# Editing a nanobody against flagellar protein FliT

The target is the bacterial flagellar protein FliT: MHSTDNFTEQLKQLSDLDHIIKSELSASDINTEEITELVDKREQLLQRLLCTIDELPQLSQTEQWQQAIKETQNVVLLMQSKTTLIGQTLYKYRHGNKSVQQYKKFL

The starting nanobody, numbered sequentially along its chain: EVQLVESGGGVVQPGGSLRLSCAASGFTLQLSTLYWYRQAAGIERELIAYIVNDENTHYVDSVKGRFTISRDNSENTMYLQMNSLRAEDTGLYYCARINFFNIFRSLLRGEPDHWGQGTLVTVSS

The predicted pose of the binder on its target:
């Protein structure tokens, strides 16, 4: 049985990881392998948190959990905005910088 | 078991309106990003809108200003209000989701983890 102290510590770990992810997404040279590795760690941590909620459903009503949902949503929004940029960056390396606007016409 | 069931499709004249529904079961909408896609005959399925929360919705340019995505967490249902419909809006409309367990990996892969069966929208004069 997981304690509420363990749940709170795992939420802090999730928040710390999200700050690292936001920092990596804000870099001028985004490393997609590092982001994938951080996301794998995040998925494992979130899975443990949800197992705890299955055992203690009242934890889903806590302010800490609701804030974690909001933080997750914010990271998702940032990730989505950067996914297009990551695609454009990889395309530029394959086809040169001047071609980016013309390549969008084919998508 | 995760399920998404679309409804509300039909035949409408240009300039008309439809409201699509996506009833979800087996998961909580708050823990997922929800998507609407459409597929016209002979064309790849295209993303048209998604919702992360009530304050954060996104639309492709071709539907912006005409379509509104929303959700009702108490009914576990997502909606797409389609106004000022045009012939090019004809197609099969799918709802889809990515849950928070998969959110970043699925976003990097560029595809949702679950899909509905689709509901047909026909806009004809």

Every structure and effect described here comes from computer prediction, not measurement.

1. I103V, in CDR3, is favored by the calculation and is carried forward. Valine is one carbon smaller than isoleucine but still rests against FliT Val76. The nanobody shifts, so the benefit may come from a better overall fit.

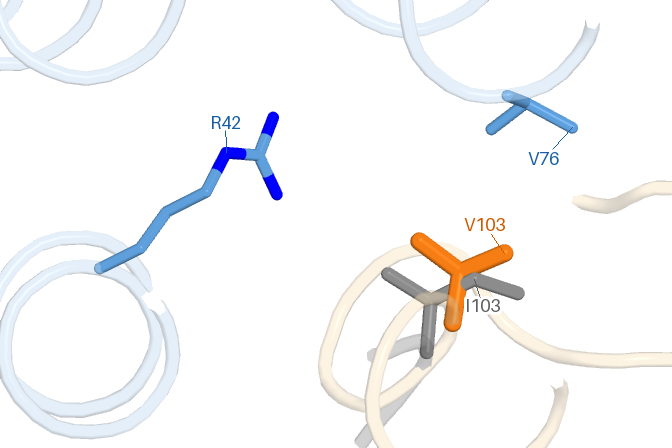
I103V beside FliT Arg42 and Val76, with the old side chain gray, the new one orange and target residues blue. The close-ups each come from a single predicted structure, whose polar contacts are dashed; only those that persist from model to model count as bonds in the text.

2. L29I, in CDR1, is expected to hurt and is dropped. Neither side chain has a steady contact with the target, suggesting an indirect effect. As the pose changes, binder Phe104 gains FliT Ile35 but leaves Ile21, Arg42 and Val75.

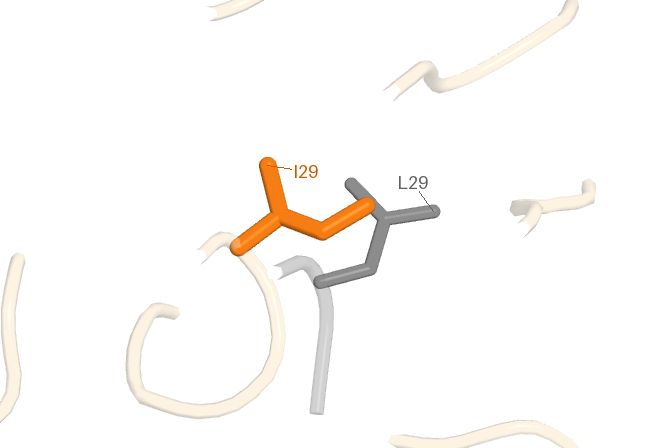
L29I, with no FliT residue near enough to draw.

3. With T33I in CDR1 and N99S and E111T in CDR3, predicted binding is much stronger. Ile33 lays a nonpolar side chain against FliT Val76, which threonine only grazed, while positions 99 and 111 have no steady contact before or after. The nanobody resettles: its Gln30 gains a backbone hydrogen bond to FliT Gln73, its Leu31 moves from FliT Ile69 to Leu50, and its Tyr50 replaces Tyr35 in bonding to FliT Gln80. No edit can be credited alone, and all three join I103V in the best design so far.

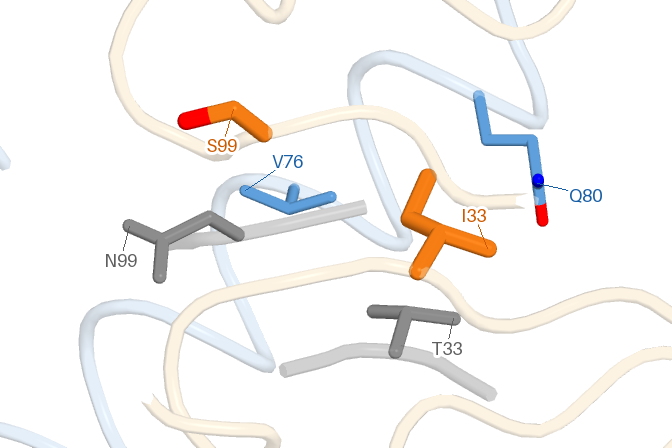
T33I and N99S with FliT Val76 and Gln80.

4. V52I in CDR2, with F104L and P112F in CDR3, is strongly disfavored. Ile52 keeps valine's contacts, and position 112 stays off the target. Phe104 spans FliT Thr32, Ile35, Thr36, Val39, Met79 and Thr83, whereas leucine retains only Val39 and Met79. The pose also shifts, undoing the recent gains at binder Gln30, Leu31 and Tyr50, but the responsible edit is not isolated.

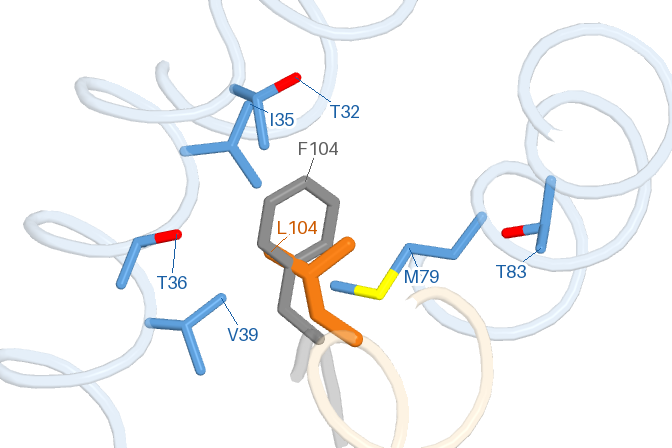
F104L with FliT Thr32, Ile35, Thr36, Val39, Met79 and Thr83.

5. V52Y, F104W and L107Y together make predicted binding much weaker. All three enlarge side chains that already lie against FliT, so crowding is plausible. The nanobody cannot be placed reliably, however, and its new contacts are unknown.

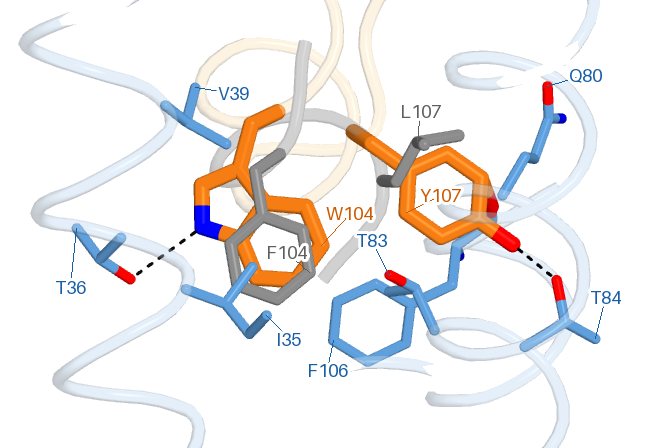
F104W and L107Y with FliT Ile35, Thr36, Val39, Gln80, Thr83, Thr84 and Phe106.

6. N53T, in CDR2, is expected to hurt badly. Threonine still touches FliT Gln73 but loses asparagine's hydrogen bond to it, and binder Val52 loses contact with the same residue. The hydroxyl probably cannot reach as far as the amide.

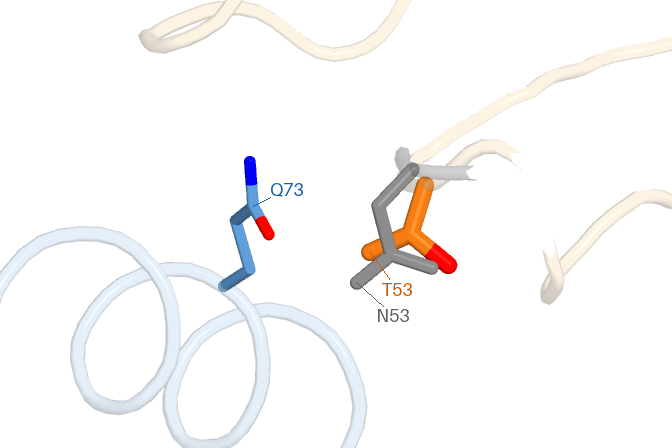
N53T with FliT Gln73.

7. The calculation disfavors Q30Y in CDR1. Tyrosine preserves the contact with FliT Ile69 and the backbone bond to Gln73, and adds packing and a hydrogen bond with FliT Trp65. These contacts do not explain the decline.

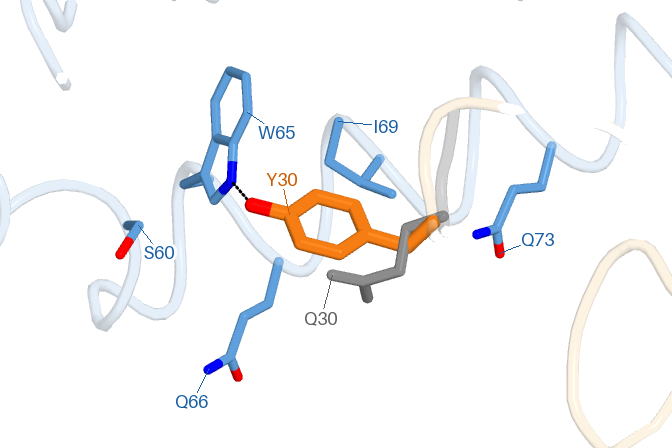
Q30Y with FliT Ser60, Trp65, Gln66, Ile69 and Gln73.

8. F101Y, in CDR3, gives much weaker predicted binding. Phenylalanine lies along a FliT helix, touching Glu43, Leu46, Gln47 and Leu50. Tyrosine keeps only Gln47 and the nanobody moves, suggesting that the added hydroxyl fits poorly beside the target's leucines.

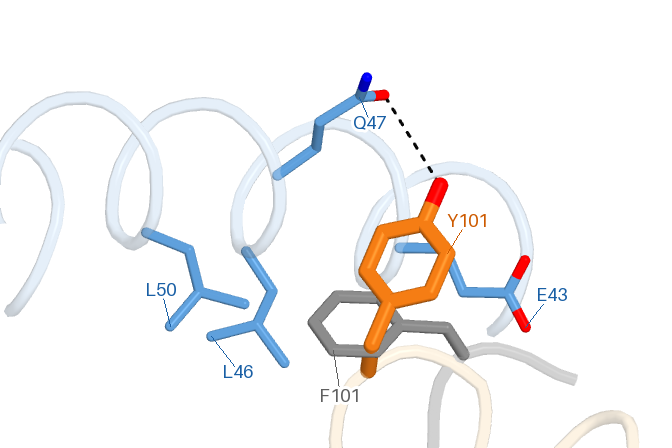
F101Y with FliT Glu43, Leu46, Gln47 and Leu50.

9. L107V, also in CDR3, is strongly disfavored. Leucine reaches FliT Met79, Gln80 and Thr83, while the shorter valine just brushes Thr83. Backbone hydrogen bonds from binder Asn102 and Val103 to FliT Glu43 also disappear, so leucine may help seat the whole loop.

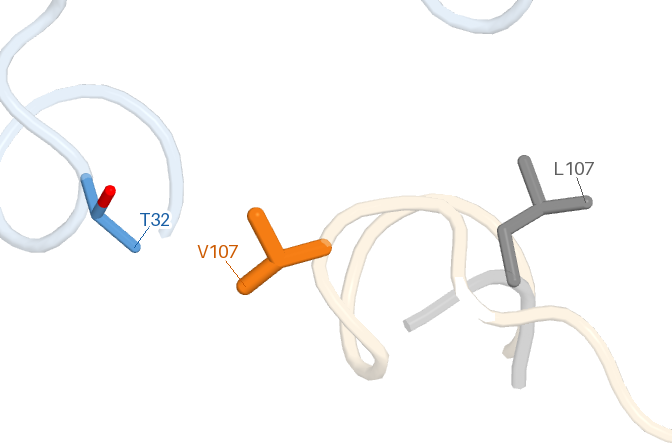
L107V with FliT Thr32, the old binder overlaid on the new pose.

10. The variant combining N56V, F104W and L107H is expected to hurt greatly. Val56 in CDR2 keeps the contact with FliT Leu77, and Trp104 covers a broad patch and hydrogen-bonds to FliT Thr36. The more polar His107, however, finds no steady partner. That fits a need for leucine there, although the other edits may contribute.

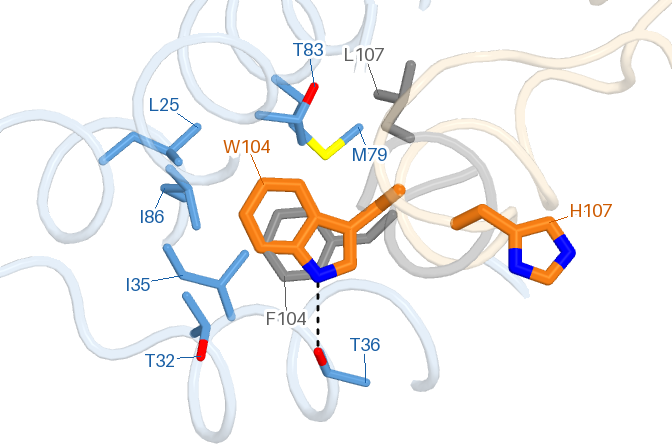
F104W and L107H with FliT Leu25, Thr32, Ile35, Thr36, Met79, Thr83 and Ile86.

11. Predicted binding is far weaker with F101W. Tryptophan lies against FliT Asp40 and Glu43, giving up Leu46, Gln47 and Leu50. The larger ring apparently cannot use the nonpolar patch that phenylalanine occupies.

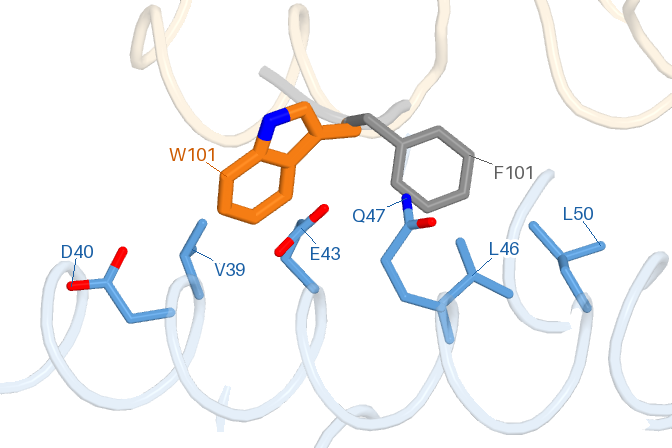
F101W with FliT Val39, Asp40, Glu43, Leu46, Gln47 and Leu50.

12. F104L, S106A and P112F, all in CDR3, are heavily disfavored as a set. Positions 106 and 112 make no steady contact in either form, while Leu104 settles among FliT Val39, Arg42, Val75, Val76 and Met79. In this altered pose, CDR1 loses its packing at Gln30 and the contact between its Leu31 and FliT Leu50.

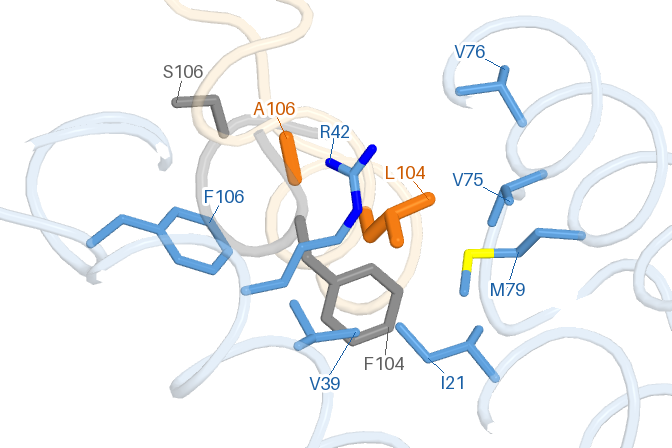
F104L and S106A with FliT Ile21, Val39, Arg42, Val75, Val76, Met79 and Phe106.

13. Combining V52I, F104L and P112I sharply weakens predicted binding. Ile52 trades FliT Gln73 for Val76, Leu104 has the same partners as in the previous variant, and CDR1 again loses contacts. Proline restricts the backbone, so replacing binder Pro112 might reshape CDR3, though no variant tests that alone.

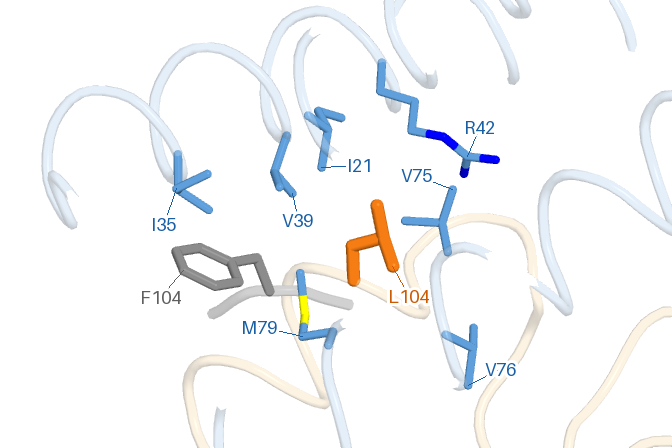
F104L with FliT Ile21, Ile35, Val39, Arg42, Val75, Val76 and Met79.

14. Q30T, F101E and N102K are together expected to hurt severely. Thr30 only skims FliT Ile69 and Gln73, Glu101 keeps just FliT Leu46, and the loop loses its backbone bonds to FliT Glu43. A negative charge probably suits this partly nonpolar, partly acidic surface poorly, but the edits cannot be separated.

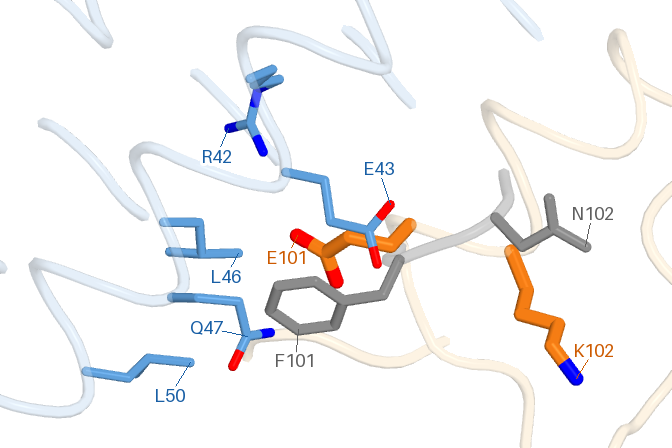
F101E and N102K with FliT Arg42, Glu43, Leu46, Gln47 and Leu50.

15. The calculation strongly disfavors F104N. Asparagine touches FliT Thr36 and Val39 and hydrogen-bonds to Asp40, but gives up contacts including Ile35 and Met79. Binder Arg105 also loses its salt bridge to FliT Asp40. The new polar bond seems a poor exchange for nonpolar packing and a charge pair.

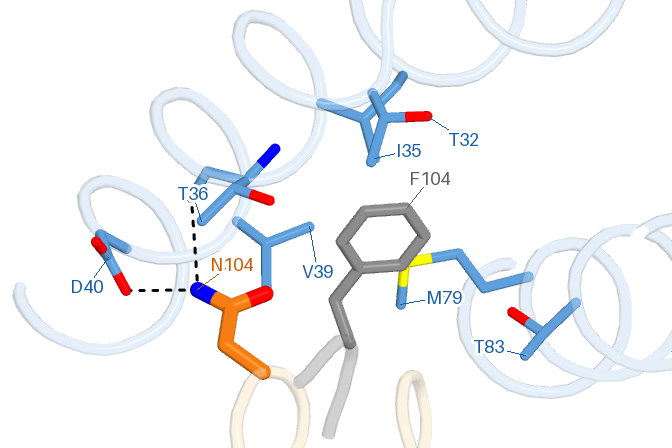
F104N with FliT Thr32, Ile35, Thr36, Val39, Asp40, Met79 and Thr83.

16. F101M leaves predicted binding about the same. Flexible, nonpolar methionine keeps FliT Glu43, Leu46 and Gln47, though not Leu50, so an aromatic ring appears unnecessary here. The best design so far retains Phe101.

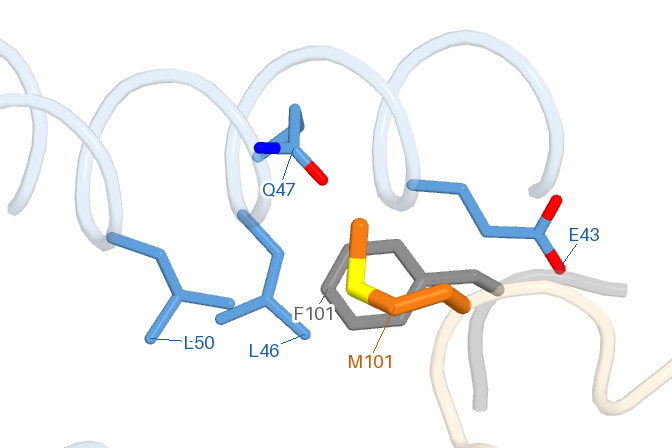
F101M with FliT Glu43, Leu46, Gln47 and Leu50.

17. With I33L, V52L and F104Y, predicted binding falls steeply. Leu33 has only a glancing contact with FliT Val76, which Leu52 now reaches. Tyr104 moves to a different patch and hydrogen-bonds to FliT Asp18. Satisfying that hydroxyl may encourage the shifted pose, in which binder Gln30 and Leu31 lose contacts, but any of the edits could be responsible.

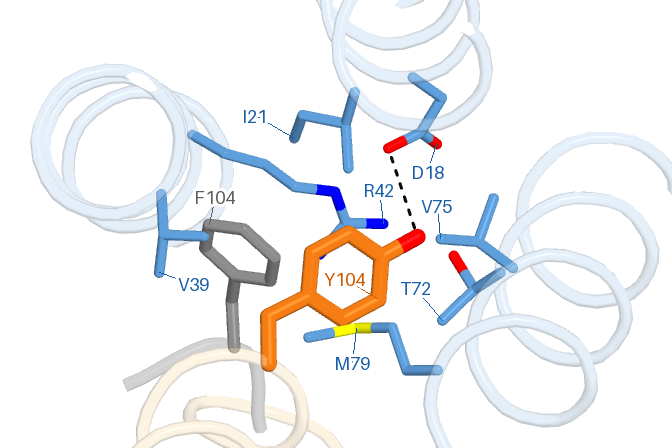
F104Y with FliT Asp18, Ile21, Val39, Arg42, Thr72, Val75 and Met79, the old binder overlaid on the new pose.

18. The variant carrying Y35T, V52L and F101G is strongly disfavored. Thr35 in CDR1 loses tyrosine's light touch on FliT Gln80, while Leu52 adds FliT Val76. Gly101, with no side chain, hardly meets FliT Glu43, Leu46 and Gln47. Uncovering that patch is one likely contributor.

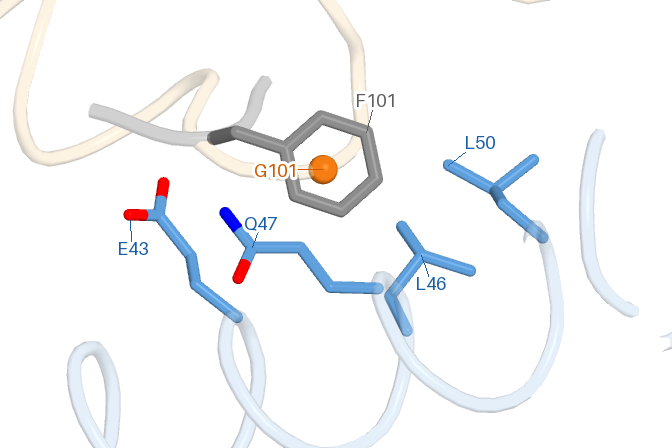
F101G with FliT Glu43, Leu46, Gln47 and Leu50.

19. F104L on its own is expected to help and is kept. Leucine retains FliT Val39 and Met79 and adds FliT Phe106, while binder Leu108 gains FliT Ile86. The smaller side chain covers less of the target but may fit these nonpolar partners better. The three earlier variants with F104L therefore probably suffer from their accompanying edits or the combination; all three replace Pro112.

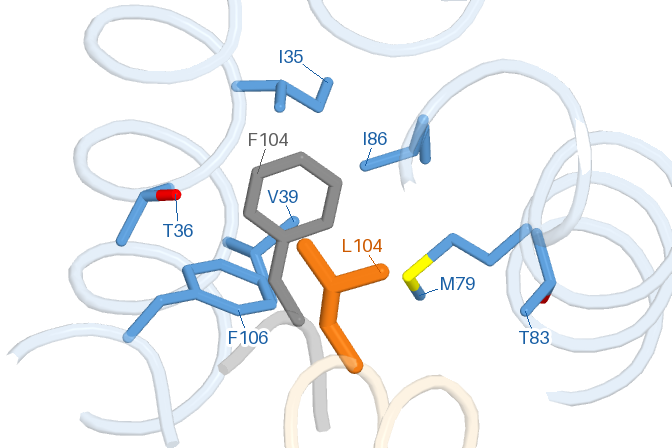
F104L with FliT Ile35, Thr36, Val39, Met79, Thr83, Ile86 and Phe106.

The best design overall carries T33I, N99S, I103V, F104L and E111T. Its interface is confidently modelled, and its predicted binding is much stronger than that of the starting nanobody.

Its sequence is: EVQLVESGGGVVQPGGSLRLSCAASGFTLQLSILYWYRQAAGIERELIAYIVNDENTHYVDSVKGRFTISRDNSENTMYLQMNSLRAEDTGLYYCARISFFNVLRSLLRGTPDHWGQGTLVTVSS

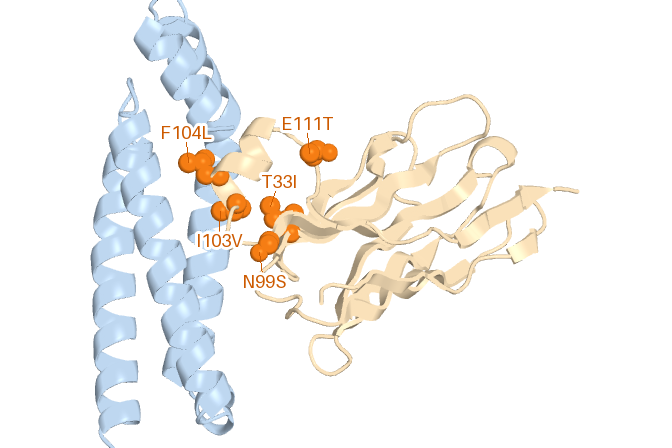
The final complex, with FliT pale blue, the nanobody pale orange and side chains that differ from the start as orange spheres.

Against FliT, the predictions favor a CDR3 with nonpolar side chains of well-matched size. That means phenylalanine or methionine at 101 against FliT Leu46 and Gln47, valine at 103 against FliT Val76 and Met79, leucine at 104 against FliT Val39, Met79 and Phe106, and leucine at 107 against FliT Met79 and Gln80. In CDR1, Leu31 and Ile33 extend this packing to FliT Leu50 and Val76.

The favored polar contacts surround this surface. Binder Asn53 and Gln30 hydrogen-bond to FliT Gln73, binder Tyr50 bonds to FliT Gln80, the CDR3 backbone bonds to FliT Glu43, and binder Arg105 pairs with FliT Asp40.

The predictions argue against larger rings at binder position 101, asparagine at 104, and shorter branched side chains at 53 or 107. Less certainly, they discourage charge or glycine at 101 and replacement of Pro112. Extra contacts alone do not ensure a gain, so judge each edit also by the existing contacts it preserves.